# Changing a minibinder against a cyanobacterial JAB domain protein

A tryptophan on one of the target's strands lies beside a proline, among helices that present more tryptophans and several arginines. This site belongs to a JAB domain-containing protein from Cyanobacteriota, and an 87-residue minibinder meets it with two helices and a loop.

Target sequence: MTAQAPDQLRVDGHWLIVLERTLNAALPEEGCALLLGKTKDKSLELHRVWPCCNRWEPARERDHRFLLDPREQLLAQRWAREHALQVIGSAHSHPTSAAIPSQTDRELCFGPTLMVIASGLGNKRWRAWWLSGDDDGCEPRELPLRQGLAAGDQRLGK

Starting binder: MENVELEFVDDEEYLAILRVRLIDKPEDELFDLIMYVAENVKDDKIYRGLRKGINAVIAYIAEHGFDDPLNVTIRVTRDGDVEVEIR

Folding the sequences together gives this model.
């Protein structure tokens, strides 16, 4: 059964700050994190960020490769379930390249997932991608990234 | 986080020492610890060392289980390596 593809990512703004801290602290290596949230209608909602360590080996390649620790993934899955959330994807940084999934990112994708990438080029652009994980490869589809968790729009006003 | 003590030292061996007592649900307490470090540590070298140490605790729990409370000490060395003690 194929999950319905989402059409956007909505983010609790506090968690973008946490994600930025995590990814920047890893420089010059790629930083990474797990993204916890849920699907509401066709939106993915980011509710928590789980900062992770990049476990790629050999360590000298971590400036352009990342690997999440499966033991950390398991703990994050348990935490998410206890809080009525799911692991909806991952985030990582590209310190010296665009915020676009690399060939390696695409080849190591084995199922439908959200991938958020921060680029170190220019003004630190955040881009969100949906990777389907079909047998024809993971052709990434960019998702609009929107602030706020309510369906539809952010509440206007202060 | 009452069970956490973080000390920024600057001696010949260490940059920081983190002590934590893990009592109940490791997924909850380790997430809280990760977030505590992210919020309270500005130095990137110390942050990376402490995160490595926390990851070593995660590995220990995955291998040995979590039957009794654990007393954990994580020390970040001057060169950014870590020493982890679990009792």
């Amino acid at each position: 059964m194929t999950a319905q593809a989402p059409d956007q990512l909505r983010v609790d703004g506090h968690w973008l700050i946490v994600l930025e801290r995590t990814l920047n602290a890893a420089l010059p290596e790629e930083g990474c994190a797990l993204l916890l949230g849920k699907t509401k209608d066709k939106s993915l909602e980011l509710h928590r960020v789980w900062p992770c360590c990049n476990r790629w080996e050999p360590a000298r390649e971590r400036d352009h490769r990342f690997l999440l620790d499966p033991r950390e993934q398991l703990l994050a899955q348990r935490w998410a379930r206890e809080h009525a959330l799911q692991v909806i994807g991952s985030a990582h940084s590209h310190p010296t390249s665009a915020a676009i999934p690399s060939q390696t990112d695409r080849e190591l994708c084995f199922g439908p997932t959200l991938m958020v990438i921060a680029s170190g080029l220019g003004n630190k652009r955040w881009r969100a991608w949906w990777l389907s994980g079909d047998d024809d490869g993971c052709e990434p589809r960019e998702l609009p990234l929107r602030q706020g968790l309510a369906a539809g729009d952010q509440r206007l006003g202060k | 986080m009452e069970n956490v003590e973080l000390e920024f030292v600057d001696d010949e061996e260490y940059l920081a020492i983190l002590r934590v007592r893990l009592i109940d649900k490791p997924e909850d307490e380790l997430f809280d610890l990760i977030m505590y470090v992210a919020e309270n540590v500005k130095d990137d070298k110390i942050y990376r060392g402490l995160r490595k140490g926390i990851n070593a605790v995660i590995a220990y729990i995955a291998e040995h289980g979590f039957d009794d409370p654990l007393n954990v000490t994580i020390r970040v060395t001057r060169d950014g390596d870590v020493e982890v003690e679990i009792r």

Every structure and outcome here is computed, with binding judged from models of the complex rather than measured. Each variant changes the incumbent, the best binder so far, and is compared with it.

## K42P

The binder's loop residue K42 grazes target R21. Is K42P predicted to make the binder stickier?

Result: Yes, stickier, and it becomes the incumbent. Proline touches R21 just as lightly, so contacts do not explain the gain. It may stiffen the loop or remove an unfavorable charge near the arginine.

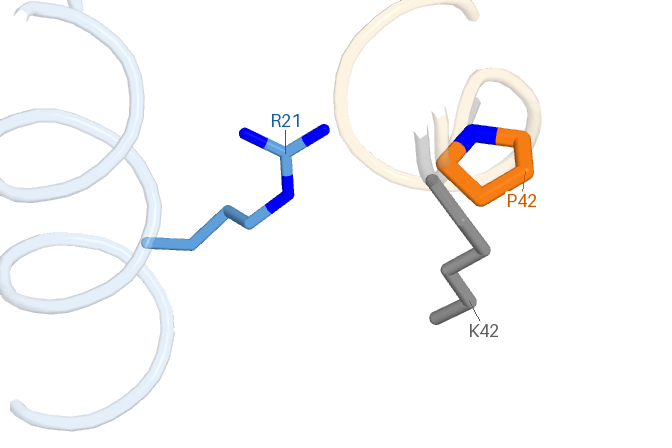
K42P beside target R21, with the old side chain gray, the new one orange and target residues blue. Here and below, any dashes link polar atoms that lie close in one sampled model; a bond that most other predictions lack is treated as absent in the text.

## D44V and R48Q

In binder helix 2, D44 forms a salt bridge with target R21, and R48 hydrogen-bonds to target A25's backbone. Both rest against A25. Is predicted binding increased, decreased or unchanged?

Result: Decreased. Glutamine keeps the hydrogen bond, but the salt bridge goes, as does binder V41's backbone bond to R21. Losing hold of R21 is a plausible, unisolated cause.

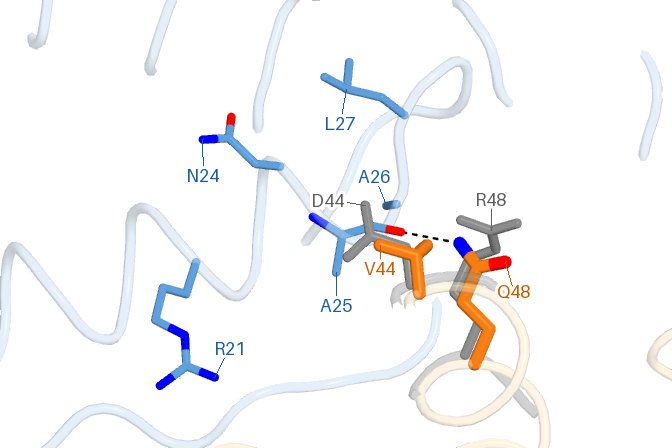
D44V and R48Q near target R21, A25 and L27.

## Y47Q and A59M

In binder helix 2, Y47 lies against target A25, and A59 against target R71. Would these changes make a weaker binder in the model?

Result: Yes, far weaker, with no reliable docking arrangement. Either the lost ring or the added bulk could be responsible.

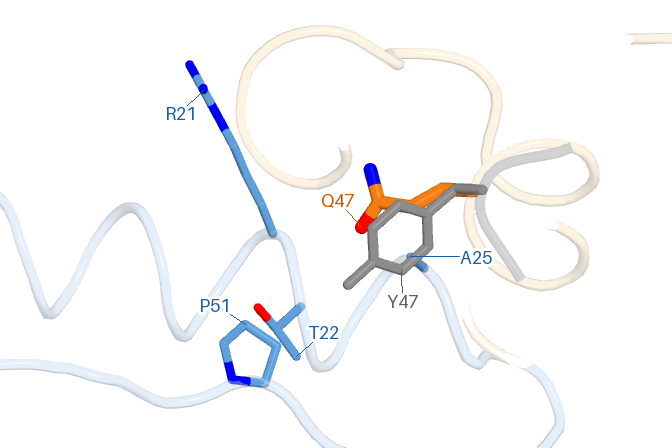
Y47Q with target R21, T22, A25 and P51.

## R51M and A59L

Binder R51, in helix 2, hydrogen-bonds to target P51's backbone, touches C52 and C53, and pairs with E72. Binder A59 meets target R71. Do these changes make the modelled binder stickier?

Result: No, far less sticky. Methionine merely touches P51, while leucine still meets R71. The lost polar links probably matter, though bulk at 59 may also hurt.

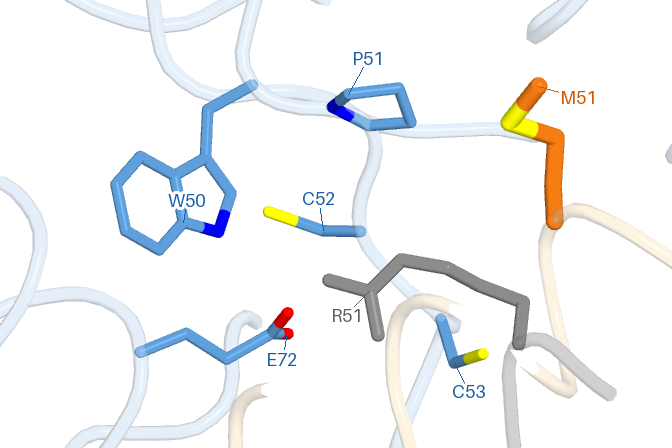
R51M with target P51, C52, C53 and E72.

## E27D

Binder E27, in helix 1, lies against target L75, R78, W79 and the like-charged E82, and forms a salt bridge with R78. Classify the predicted effect of E27D on binding.

Result: Greatly decreased. Aspartate keeps the salt bridge and stays near E82, but packs only against L75. Glutamate's extra carbon seems to supply reach that charge cannot replace.

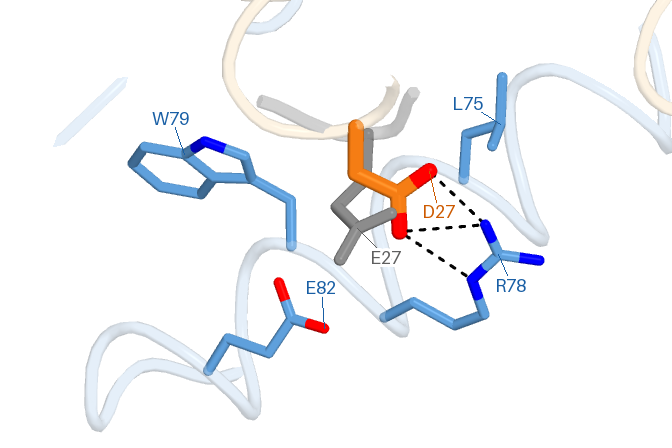
E27D with target L75, R78, W79 and E82.

## Y47I

Binder Y47 rests on target A25. Is Y47I expected to weaken binding?

Result: Yes, it is weaker. Isoleucine still touches A25, but binder R48 shifts its hydrogen bond to the backbone of target A26 and L27. The ring may help position helix 2.

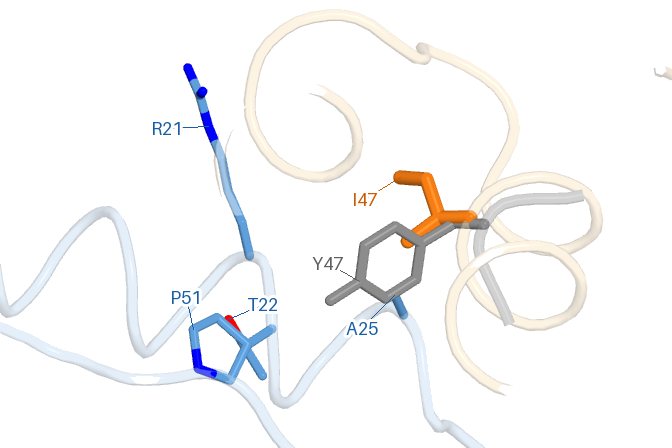
Y47I with target R21, T22, A25 and P51.

## F31Y and A38I

In binder helix 1, F31 nestles against target R48, W50 and W79, while A38 brushes target R21. Is this variant predicted to be stickier?

Result: Yes, stickier, and it becomes the incumbent, keeping P42. Tyrosine retains the ring contacts and hydrogen-bonds to target V49's backbone. Isoleucine reaches target R21, T22 and P51, and binder P42 gains a backbone bond to R21. Either change could supply the gain.

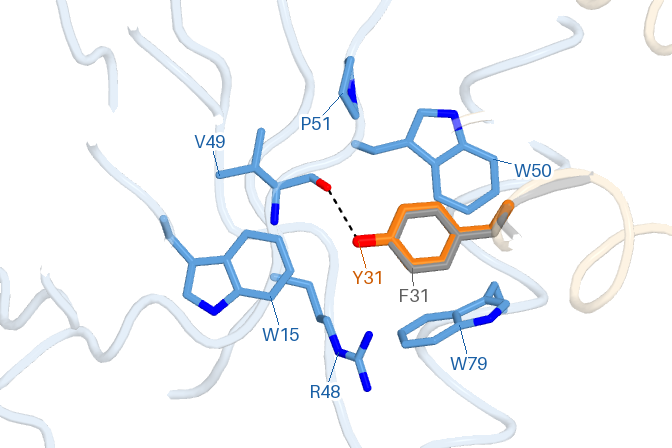
F31Y with target R48, V49, W50 and W79.

## Y47K

Binder Y47 still leans on target A25. Does predicted binding rise, fall or hold with Y47K?

Result: It falls sharply. Lysine finds no lasting contact, and the binder docks differently. A flexible, charged chain appears a poor substitute for the ring.

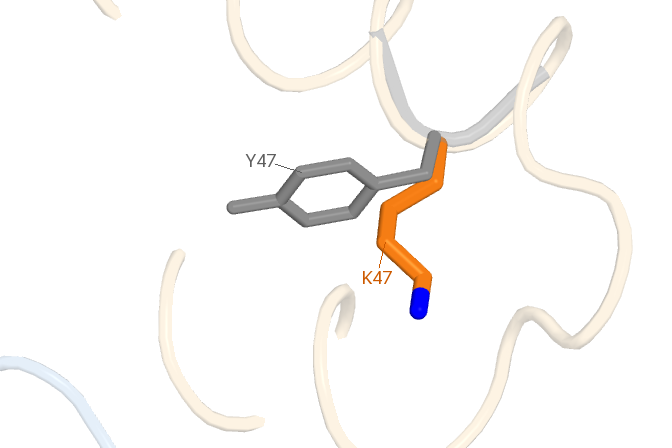
Y47K, with the old binder laid onto the new pose and no target residue close enough to draw.

## Y31P and I58A

Binder Y31 contacts target R48, W50, W79 and V49's backbone. Binder I58, in helix 2, sits against target E72 and L75. Might this pair weaken modelled binding?

Result: Yes, severely, and no convincing complex emerges. Both changes remove packing surface, and proline can disrupt a helix, but their effects cannot be separated.

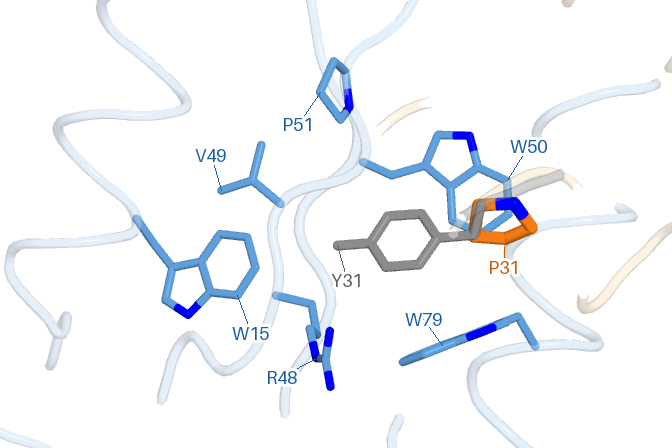
Y31P, laid onto the earlier design's pose, with target R48, V49, W50 and W79.

## I34L

Binder I34, in helix 1, covers target W50 and P51. Does I34L make the binder stickier in the prediction?

Result: No, about equally sticky, so I34 stays. Leucine covers the same residues, suggesting that either branched hydrocarbon fits.

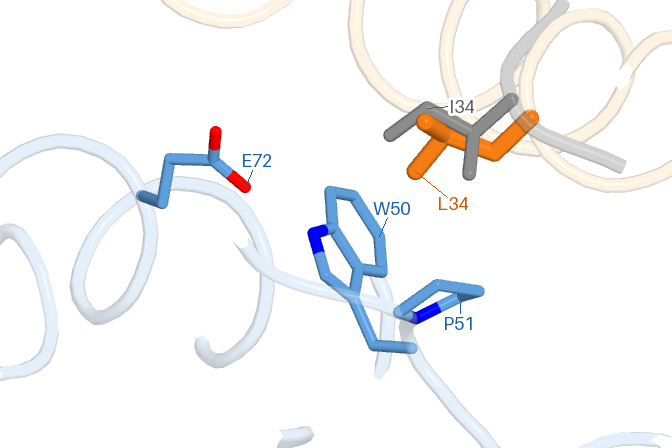
I34L with target W50, P51 and E72.

## I38W and P42Q

Binder I38 touches target R21, T22 and P51, and binder P42's backbone bonds to R21. Classify the predicted change in binding.

Result: Essentially unchanged, and the incumbent stays. Tryptophan meets target V18 and R21 and hydrogen-bonds to T22. Glutamine only skims R21, and binder D44 loses its salt bridge. Gains and losses may cancel.

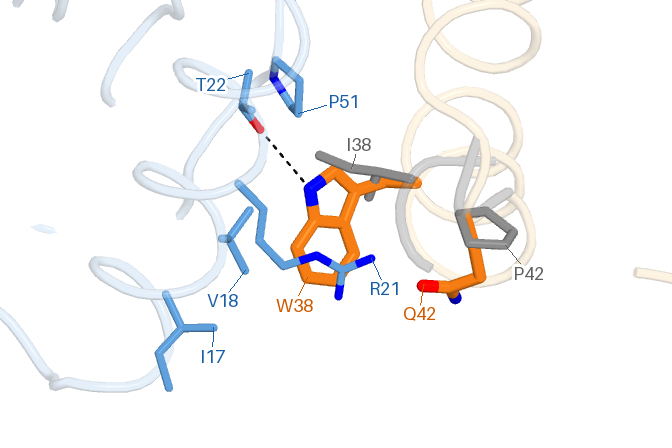
I38W and P42Q with target V18, R21, T22 and P51.

## I34Y and D43E

Binder I34 lies over target W50 and P51, while the binder's loop residue D43 hardly reaches target R21. Is this variant a weaker binder by prediction?

Result: Yes, weaker. Glutamate gains a salt bridge to R21, but tyrosine leaves W50, keeping P51 and hydrogen-bonding to target T22. The binder shifts, and its E27 loses packing against target R78 and E82. The ring may be too large here.

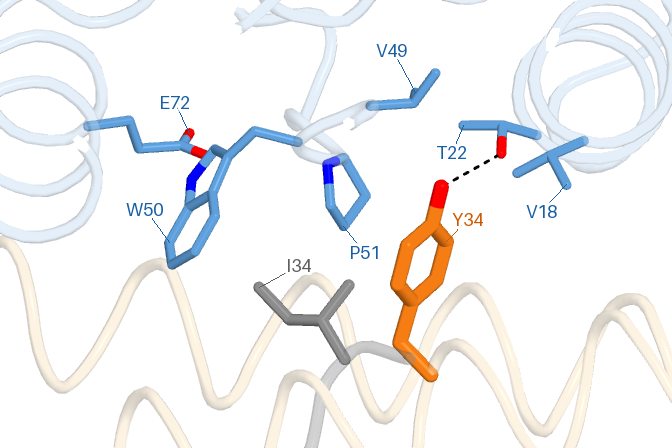
I34Y with target T22, W50 and P51.

## D44E and N55E

In binder helix 2, D44 pairs with target R21 and touches A25, while N55 hydrogen-bonds to target D69 and E72. Are these changes expected to add stickiness?

Result: No, the binder is less sticky. E44 loses the salt bridge. E55 gains one with target R55 but sits close to the acidic D69 and E72. Repulsion and the lost bridge could both contribute.

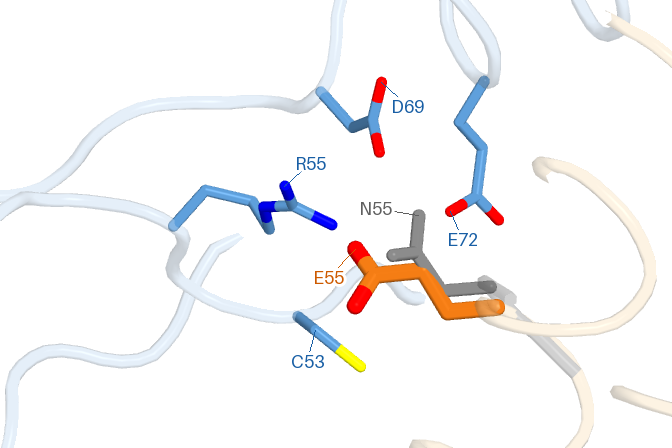
N55E with target C53, R55, D69 and E72.

## Y31V

Binder Y31 fits against target R48, W50 and W79 and bonds to V49's backbone. Does Y31V increase, decrease or preserve predicted binding?

Result: It decreases greatly, leaving no dependable binding arrangement. Valine is probably too small to span the two tryptophans, and it has no hydroxyl for the backbone bond.

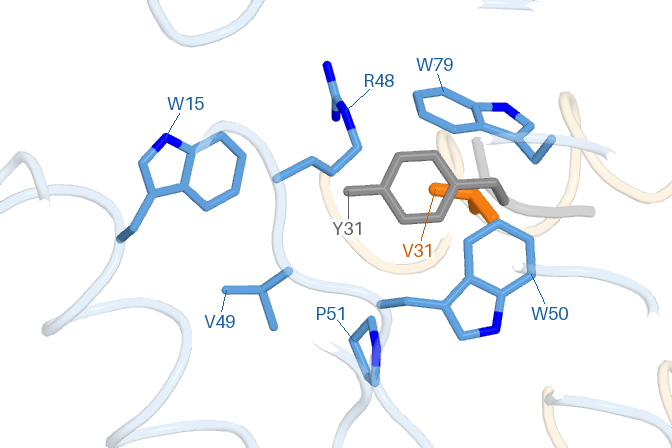
Y31V with target R48, V49, W50 and W79.

## A62L

Binder A62, in helix 2, abuts target R71. Would A62L weaken the modelled binding?

Result: Yes, it is weaker. Leucine adds contact with target L74, but binder E63 loses its salt bridge to R71 and binder I58 leaves target E72. The bulk may nudge the helix away.

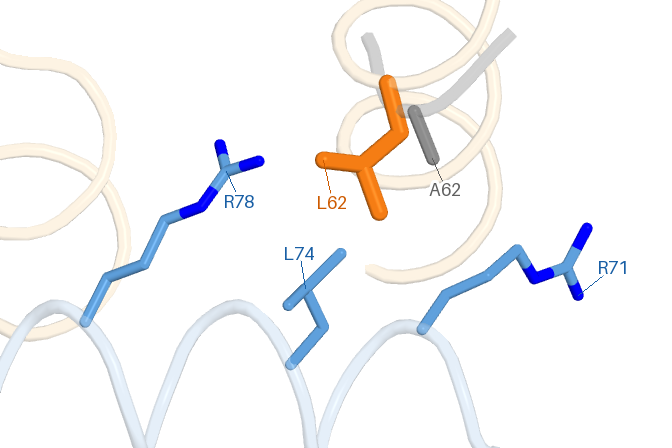
A62L with target R71, L74 and R78.

## N55Q and E63K

In binder helix 2, N55 bonds to target D69 and E72, and E63 pairs with target R71. Is this variant stickier in the model?

Result: No, about equally sticky, and neither change is kept. Glutamine retains the D69 bond and touches target C53 and R55, while lysine makes no persistent contact. The R71 bridge seems dispensable, unless glutamine compensates.

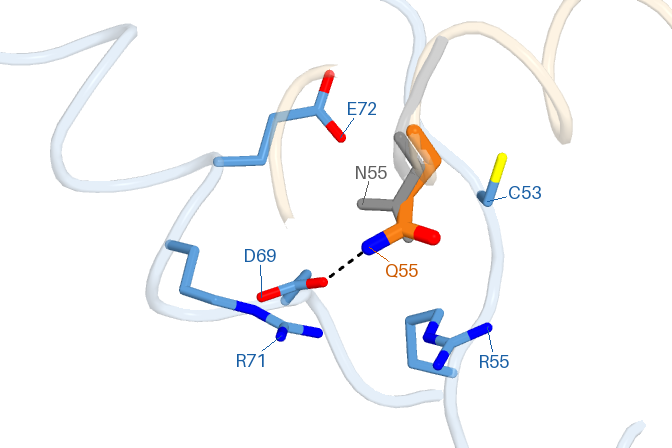
N55Q with target C53, R55, D69 and E72.

## I38L

Binder I38 spans target R21, T22 and P51. Classify the predicted effect of I38L on binding.

Result: About unchanged, so I38 stays. Leucine touches only R21, suggesting that the other two contacts contribute little.

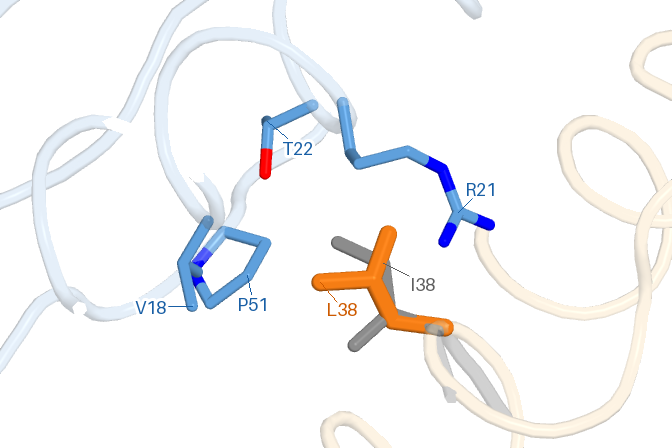
I38L with target V18, R21, T22 and P51.

## What this target wants

The best design carries F31Y, A38I and K42P. It has a confidently modelled interface and is predicted to bind far better than the start.

Final binder: MENVELEFVDDEEYLAILRVRLIDKPEDELYDLIMYVIENVPDDKIYRGLRKGINAVIAYIAEHGFDDPLNVTIRVTRDGDVEVEIR

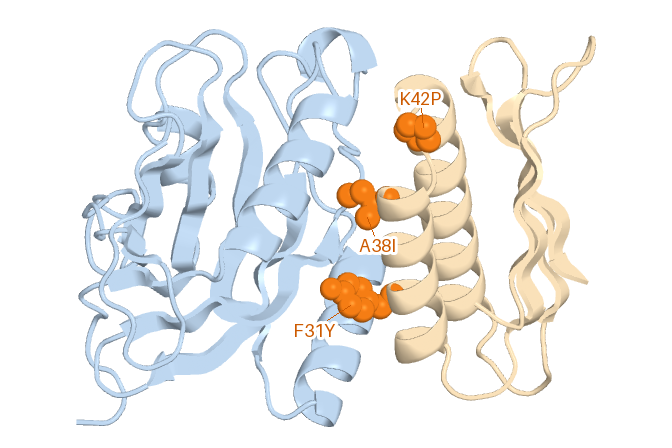
The final complex, with the target pale blue, the binder pale orange and side chains that differ from the start as orange spheres.

On binder helix 1, the predictions favor an aromatic ring at 31 against target W50 and W79, with tyrosine also reaching V49's backbone. They favor glutamate over aspartate at 27, beside target R78, and isoleucine or leucine at 34 and 38. In the loop, they prefer proline to lysine at 42.

On binder helix 2, they favor tyrosine at 47 against target A25 and alanine at 62 against target R71. Evidence from paired changes also points, less firmly, to aspartate at 44 for target R21, arginine at 51 for target P51 and E72, a neutral amide at 55, isoleucine at 58 and alanine at 59.

The predictions argue against shortening binder residue 27, removing the rings at 31 or 47, or enlarging 62. More tentatively, they discourage a ring at 34, bulk at 59, and an acid at 55 beside target D69 and E72.